User: How can a binder grip a helical surface where small alanines sit among polar and charged side chains? The target is reactive intermediate/imine deaminase.

Target sequence: MSDIIKTDKAPAAIGPYSQGTVLGGLVFTSGQLPIVVETGTMPDTIEEQAKASLENVKAILEAAGSSMNKVLKTTVFLSDMNNFAAFNAVYSTYFAEPFPARSCVQVARLPKDALVEIEAIAER

Starting minibinder: RVEVLKVTLVSEQNGNKYYRVKFRRGDDIFSQAARVDPDGEVVVLVNTKDPAVIRAAREALASQ

Structure prediction before any mutation:
């Protein structure tokens, strides 16, 4: 039976999902929308949204006893691939070599009309 | 006070060049993303307000 991660340092799960789950040595985060927890708001730019989503992933991992340097895989959903370069620059400041595996894809639409959503799988 | 340790070109799109800039402030080592637009204007992304970081990034990227 997997453990559940819940923290007030990431947006609350307002639906039938957990912020994260843990099984054995692996941590799984839900997809993180770019909500700034302190204000409850979503920034306007891809750069600020990427930061917010990554800080939310970071908070969930830390609540699970993990960290960004233990991430094995990220999945990145963008509303517009023309934002990739700006997103990628911000993303690069959250990881060090060796980098996690990554999928980055464009989707038709994200919840709340977000520009980005990010989920991660990490070691504990 | 703030020293640039490394500048890495990460991506380019639409005439913009995007860099990861690694800094040191005392014992603290950290990175920020920066954009150089086609006119040479340097913007440190995600809006750090620290003028020492902004100045160091501008100086390091002016010769790129």
């Amino acid at each position: 039976m997997s453990d559940i991660i819940k923290t007030d340092k990431a947006p609350a799960a307002i639906g039938p999902y957990s912020q994260g789950t843990v099984l054995g040595g692996l941590v799984f985060t839900s997809g993180q929308l770019p909500i700034v927890v302190e204000t409850g708001t979503m920034p306007d730019t891809i750069e600020e949204q990427a930061k917010a989503s990554l800080e939310n992933v970071k908070a969930i991992l830390e609540a699970a006893g993990s960290s960004m340097n233990k991430v094995l895989k990220t999945t990145v959903f963008l509303s517009d691939m023309n934002n990739f370069a700006a997103f990628n620059a911000v993303y690069s400041t959250y990881f060090a070599e060796p980098f996690p595996a990554r999928s980055c894809v464009q989707v038709a639409r994200l919840p709340k009309d977000a520009l980005v959503e990010i989920e991660a799988i990490a070691e504990r | 006070r703030v020293e640039v340790l490394k500048v890495t070109l990460v991506s380019e799109q639409n005439g913009n060049k995007y860099y990861r800039v690694k800094f040191r402030r005392g014992d603290d080592i950290f990175s920020q993303a920066a954009r150089v637009d086609p006119d040479g204007e340097v913007v440190v992304l995600v809006n750090t307000k620290d003028p020492a970081v902004i100045r160091a990034a501008r100086e390091a990227l002016a010769s790129q």

Reply: It has to fit closely against the small groups while satisfying the polar ones. This binder lays four strands across the helices. All structures and binding effects described here are computed predictions, not measurements. Each design modifies the parent sequence, meaning the best so far.

User: What do the replacements S31T and V46R do?

Reply: Binder Ser31 touches target Thr93, and binder Val46 lies against target Glu47, Glu48, Lys51 and Val90. The design is predicted to bind worse. No reliable pose emerges, so the cause is unclear.

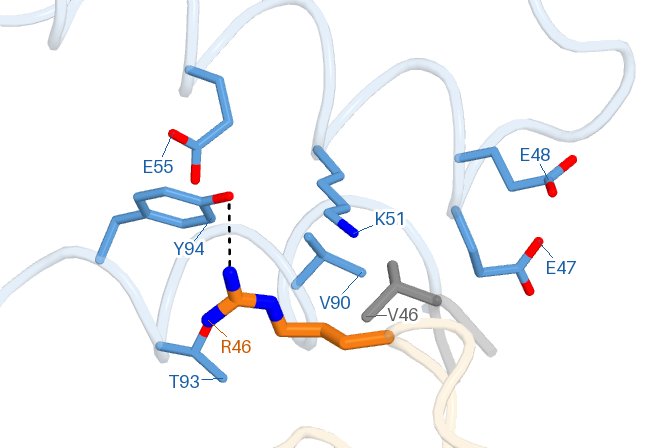
V46R is shown with the old side chain gray, the new one orange, and target Glu47, Glu48, Lys51 and Val90 blue. Each close-up shows one of several predicted models, with close polar atoms joined by dashes; some don't hold up in repeat predictions, and the text doesn't count them.

User: And S11A with K49N?

Reply: Binder Ser11 hydrogen-bonds to the backbone of target Ala85, while binder Lys49, in a loop, has no lasting contact. The pair is predicted to weaken binding. The pose is uncertain, though alanine's lack of a hydroxyl may matter.

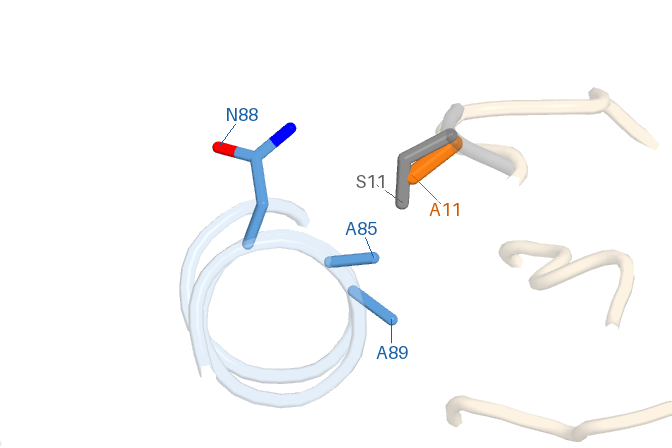
S11A appears beside target Ala85, Asn88 and Ala89.

User: What about V10L and S11W?

Reply: On the binder's first strand, Val10 touches target Asn88 and Ser92, next to Ser11's bond with target Ala85. Predicted binding is about unchanged. Leucine meets target Ala89 and Ser92, and tryptophan covers target Phe84 and Ala85, perhaps offsetting the lost hydrogen bond. Neither is kept.

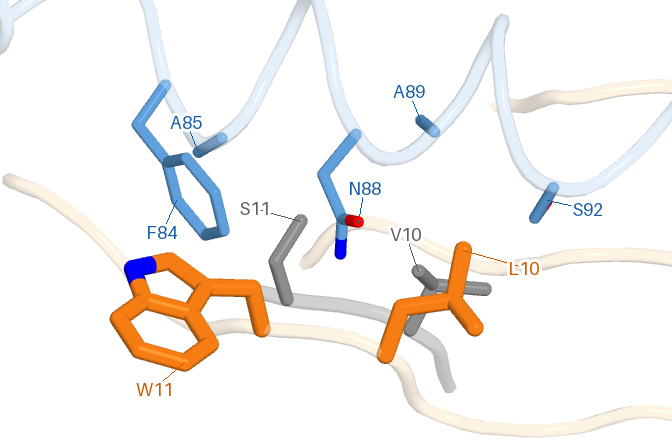
V10L and S11W face target Phe84, Ala85, Asn88, Ala89 and Ser92.

User: How does S11Y fare with Y18M?

Reply: Besides Ser11, this replaces the binder's second-strand Tyr18, which covers target Ala85, Ala86 and Ala89. It is predicted to bind far worse, with no dependable pose. Flexible methionine may cover alanines less well than a flat ring, but either replacement could be responsible.

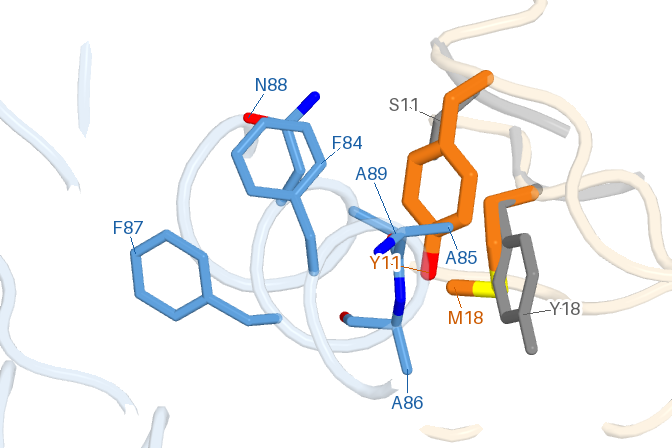
S11Y and Y18M are overlaid on the earlier pose near target Ala85, Ala86 and Ala89.

User: What happens with Q13Y and R20H?

Reply: Binder Gln13 hydrogen-bonds to the target backbone at Asn82 and Ala85, and binder Arg20 does so at Ser92. Binding is predicted to stay much the same. Tyrosine bonds to target Asn82 and histidine retains the Ser92 bond, which may explain the tolerance. The parent sequence stays.

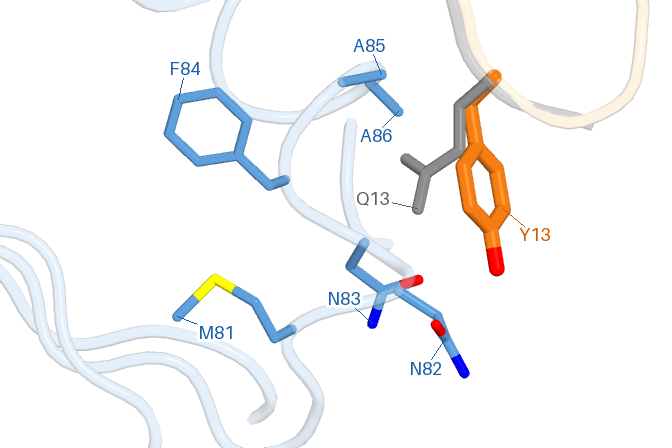
Q13Y sits near target Met81, Asn82 and Ala85.

User: And Q32R with V46P?

Reply: Binder Gln32 only grazes target Thr93, while the binder's loop residue Val46 meets target Glu47, Glu48, Lys51 and Val90. The pair is predicted to stabilize the complex, and both enter the parent sequence. Arginine remains peripheral, proline keeps all but the Val90 contact, and binder Arg20 loses its hydrogen bond. Proline may help by stiffening the loop, though this design cannot separate the two replacements.

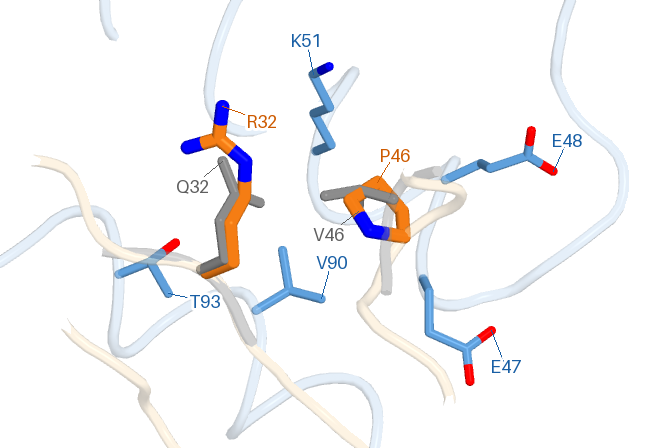
V46P and Q32R appear with target Glu47, Glu48, Lys51, Val90 and Thr93.

User: What do S31L and K49N do?

Reply: The binder's third-strand Ser31 rests on target Thr93, and its Lys49 has no regular partner. This design is predicted to bind better and becomes the parent sequence. Leucine still touches Thr93, plausibly suiting its methyl group, while asparagine stays unengaged. Binder Arg20 regains its bond to target Ser92, and binder Val10 shifts onto target Ala89, gaining a backbone hydrogen bond with target Asn88.

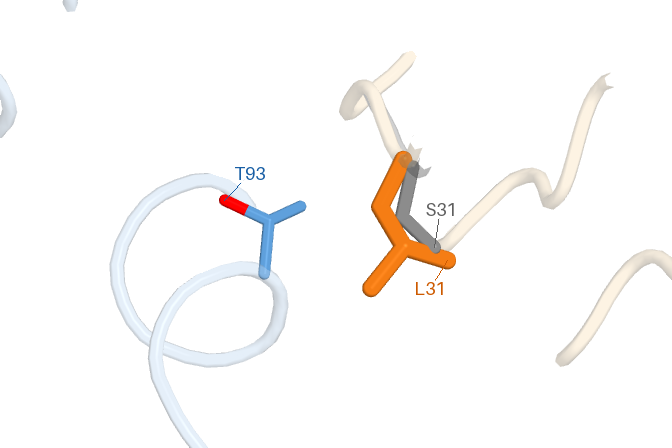
S31L lies beside target Thr93.

User: What about V43S and P51E?

Reply: Neither Val43, on the binder's fourth strand, nor Pro51, in its helix, consistently touches the target. The replacements are predicted to strengthen binding, and both carry forward. The new residues make no lasting contact either, so contacts do not explain the gain.

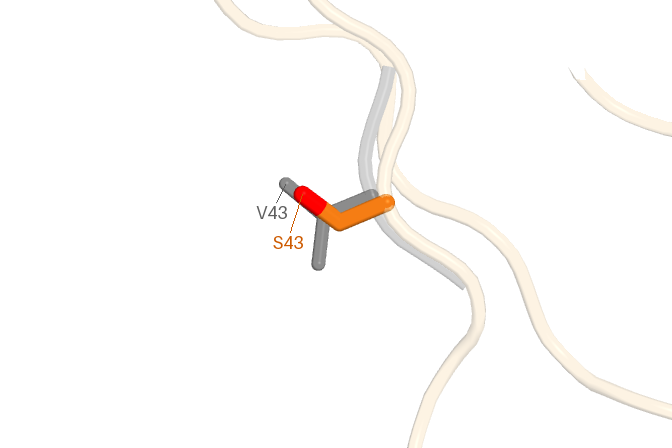
V43S is shown with no target residue close enough to draw.

User: How about Y18F with R20A?

Reply: Binder Tyr18 covers the target's three alanines, and binder Arg20 now bonds to the backbones of target Ser92 and Phe95. Binding is predicted to weaken sharply. Phenylalanine preserves the alanine contacts, but binder Ala20 scarcely reaches Ser92, suggesting that losing arginine's hydrogen bonds is costly.

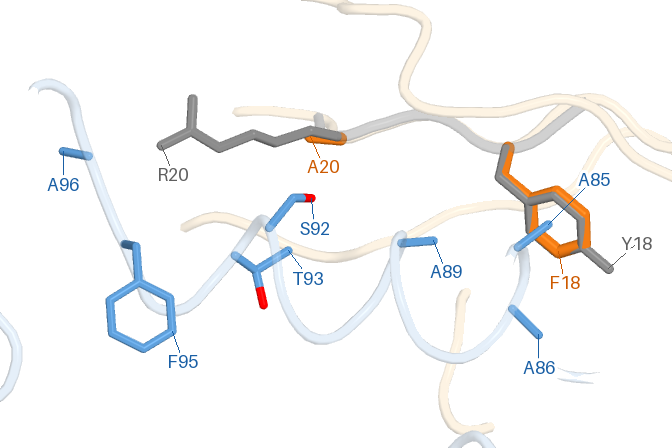
Y18F and R20A face target Ala85, Ala86, Ala89, Ser92 and Phe95.

User: And V10Q with R20L?

Reply: Binder Val10 contacts target Asn88 and Ala89, and binder Arg20 holds those two backbone bonds. This pair is predicted to destabilize the complex greatly. Glutamine just brushes target Ser92, and leucine rests on target Thr93 without hydrogen bonding. Binder Ser11 also loses target Ala85, so the disturbance seems to spread.

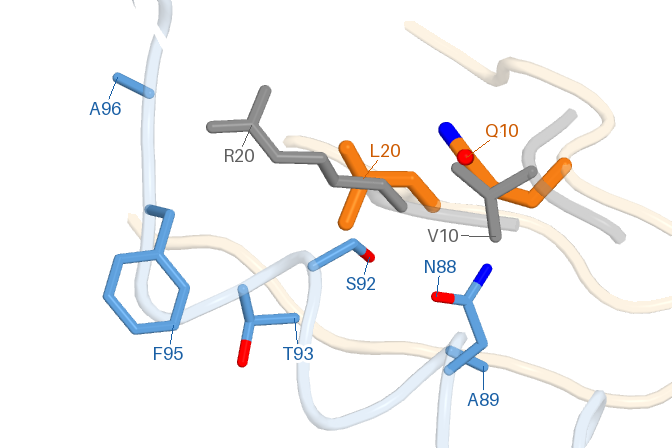
R20L and V10Q appear near target Asn88, Ala89, Ser92, Thr93 and Phe95.

User: What comes of S11T and L31S?

Reply: Binder Ser11 bonds to target Ala85's backbone, and binder Leu31 touches target Thr93. The design is predicted to bind far worse. Threonine bonds to target Asn88 instead, serine still meets Thr93, and binder Arg20 loses its bond to target Phe95. Rearranged hydrogen bonds and reduced nonpolar surface may both contribute.

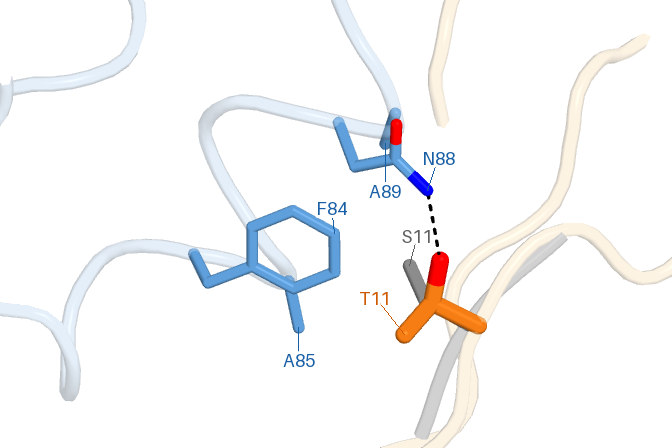
S11T sits beside target Phe84, Ala85, Asn88 and Ala89.

User: What about E12G with Y18F?

Reply: Binder Glu12 skims target Ala85, and binder Tyr18 spans the alanine patch. Together the replacements are predicted to weaken binding. The ring keeps its contacts and glycine makes none. Glycine may loosen the strand, or tyrosine's hydroxyl may matter, but the contacts cannot decide.

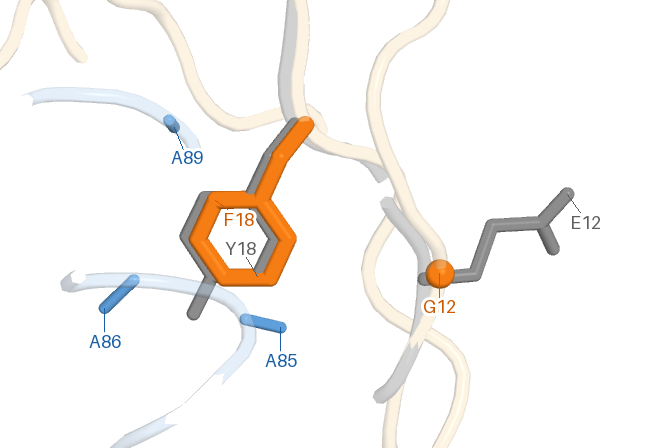
Y18F and E12G are drawn with target Ala85, Ala86 and Ala89.

User: And Q13P with R20Q?

Reply: Both binder residues bond to the target backbone, Gln13 now at Met81 and Ala85, Arg20 at Ser92 and Phe95. The result is predicted to bind much worse, and its placement is unresolved. Proline cannot donate hydrogen bonds and may distort the strand, while glutamine has less reach than arginine.

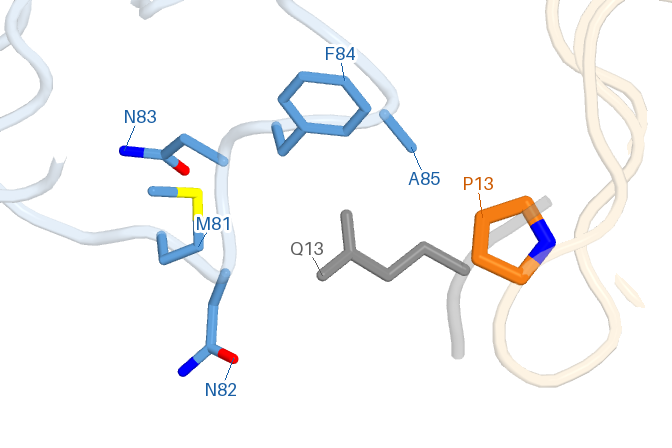
Q13P appears near target Met81, Asn82 and Ala85.

User: What do R35E and L45F do?

Reply: Binder Arg35 forms a salt bridge with target Glu47, which binder Leu45 also touches. The pair is predicted to destabilize the complex severely. The bridge disappears, although phenylalanine adds contacts with target Ala89 and Val90. Placing one acid near another probably outweighs that packing.

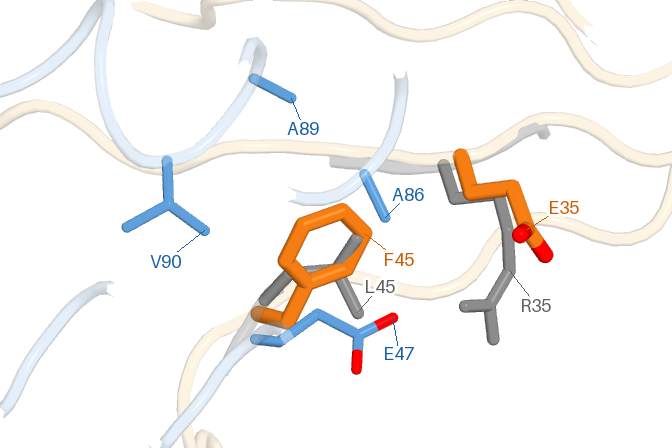
L45F and R35E are shown with target Glu47, Ala86, Ala89 and Val90.

User: How do L31S and P46V fare?

Reply: These restore starting residues where binder Leu31 meets target Thr93 and binder Pro46 meets target Glu47, Glu48 and Lys51. The design is predicted to bind worse. Serine keeps the Thr93 contact, but valine misses Glu48. This fits a benefit from leucine, proline or both.

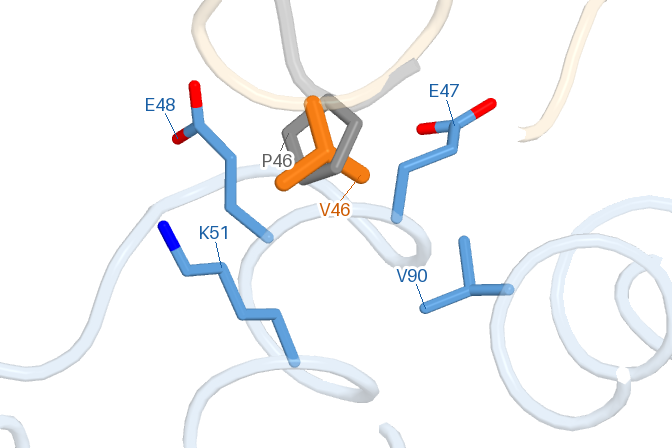
P46V lies near target Glu47, Glu48, Lys51 and Val90.

User: And Q13M with A33S?

Reply: Binder Gln13 bonds to target Met81 and Ala85, and binder Ala33 nestles against target Ala89 and Val90. Binding is predicted to weaken greatly. Methionine keeps the packing but loses both bonds, while serine bonds to the backbones of Ala89 and Val90. Since tyrosine is tolerated at binder position 13 in another pairing, burying serine's polar group may share the blame.

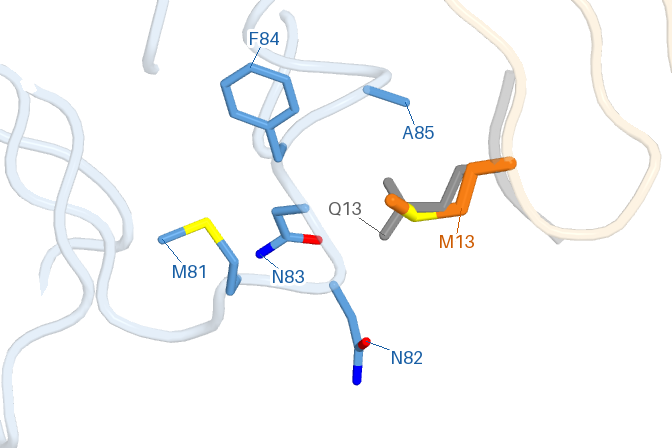
Q13M is drawn beside target Met81, Asn82 and Ala85.

User: Which design is best overall?

Reply: The one carrying S31L, Q32R, V43S, V46P, K49N and P51E. It is predicted to bind far better than the start, with a confidently modelled interface.

Final sequence: RVEVLKVTLVSEQNGNKYYRVKFRRGDDIFLRAARVDPDGEVSVLPNTNDEAVIRAAREALASQ

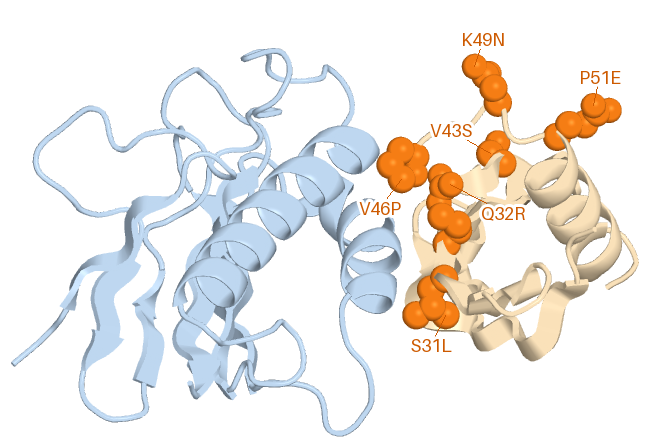
The whole complex shows the target in pale blue and the binder in pale orange, with side chains that differ from the start as orange spheres.

User: What does this target want from a binder?

Reply: The predictions favor hydrogen-bond donors that reach the target backbone: binder Ser11 to Ala85, Gln13 to Met81 and Ala85, and Arg20 to Ser92 and Phe95. They favor the binder's aromatic Tyr18 over the alanine patch, with compact Val10 and Ala33 nearby. Around these, they favor nonpolar Leu31 against target Thr93, rigid Pro46 in the binder's loop, and positive Arg35 opposite target Glu47.

They argue against nonpolar residues at binder position 20, an acid at 35, and glycine or proline in the first strand. Because every replacement comes paired with another, each single-position preference remains an inference.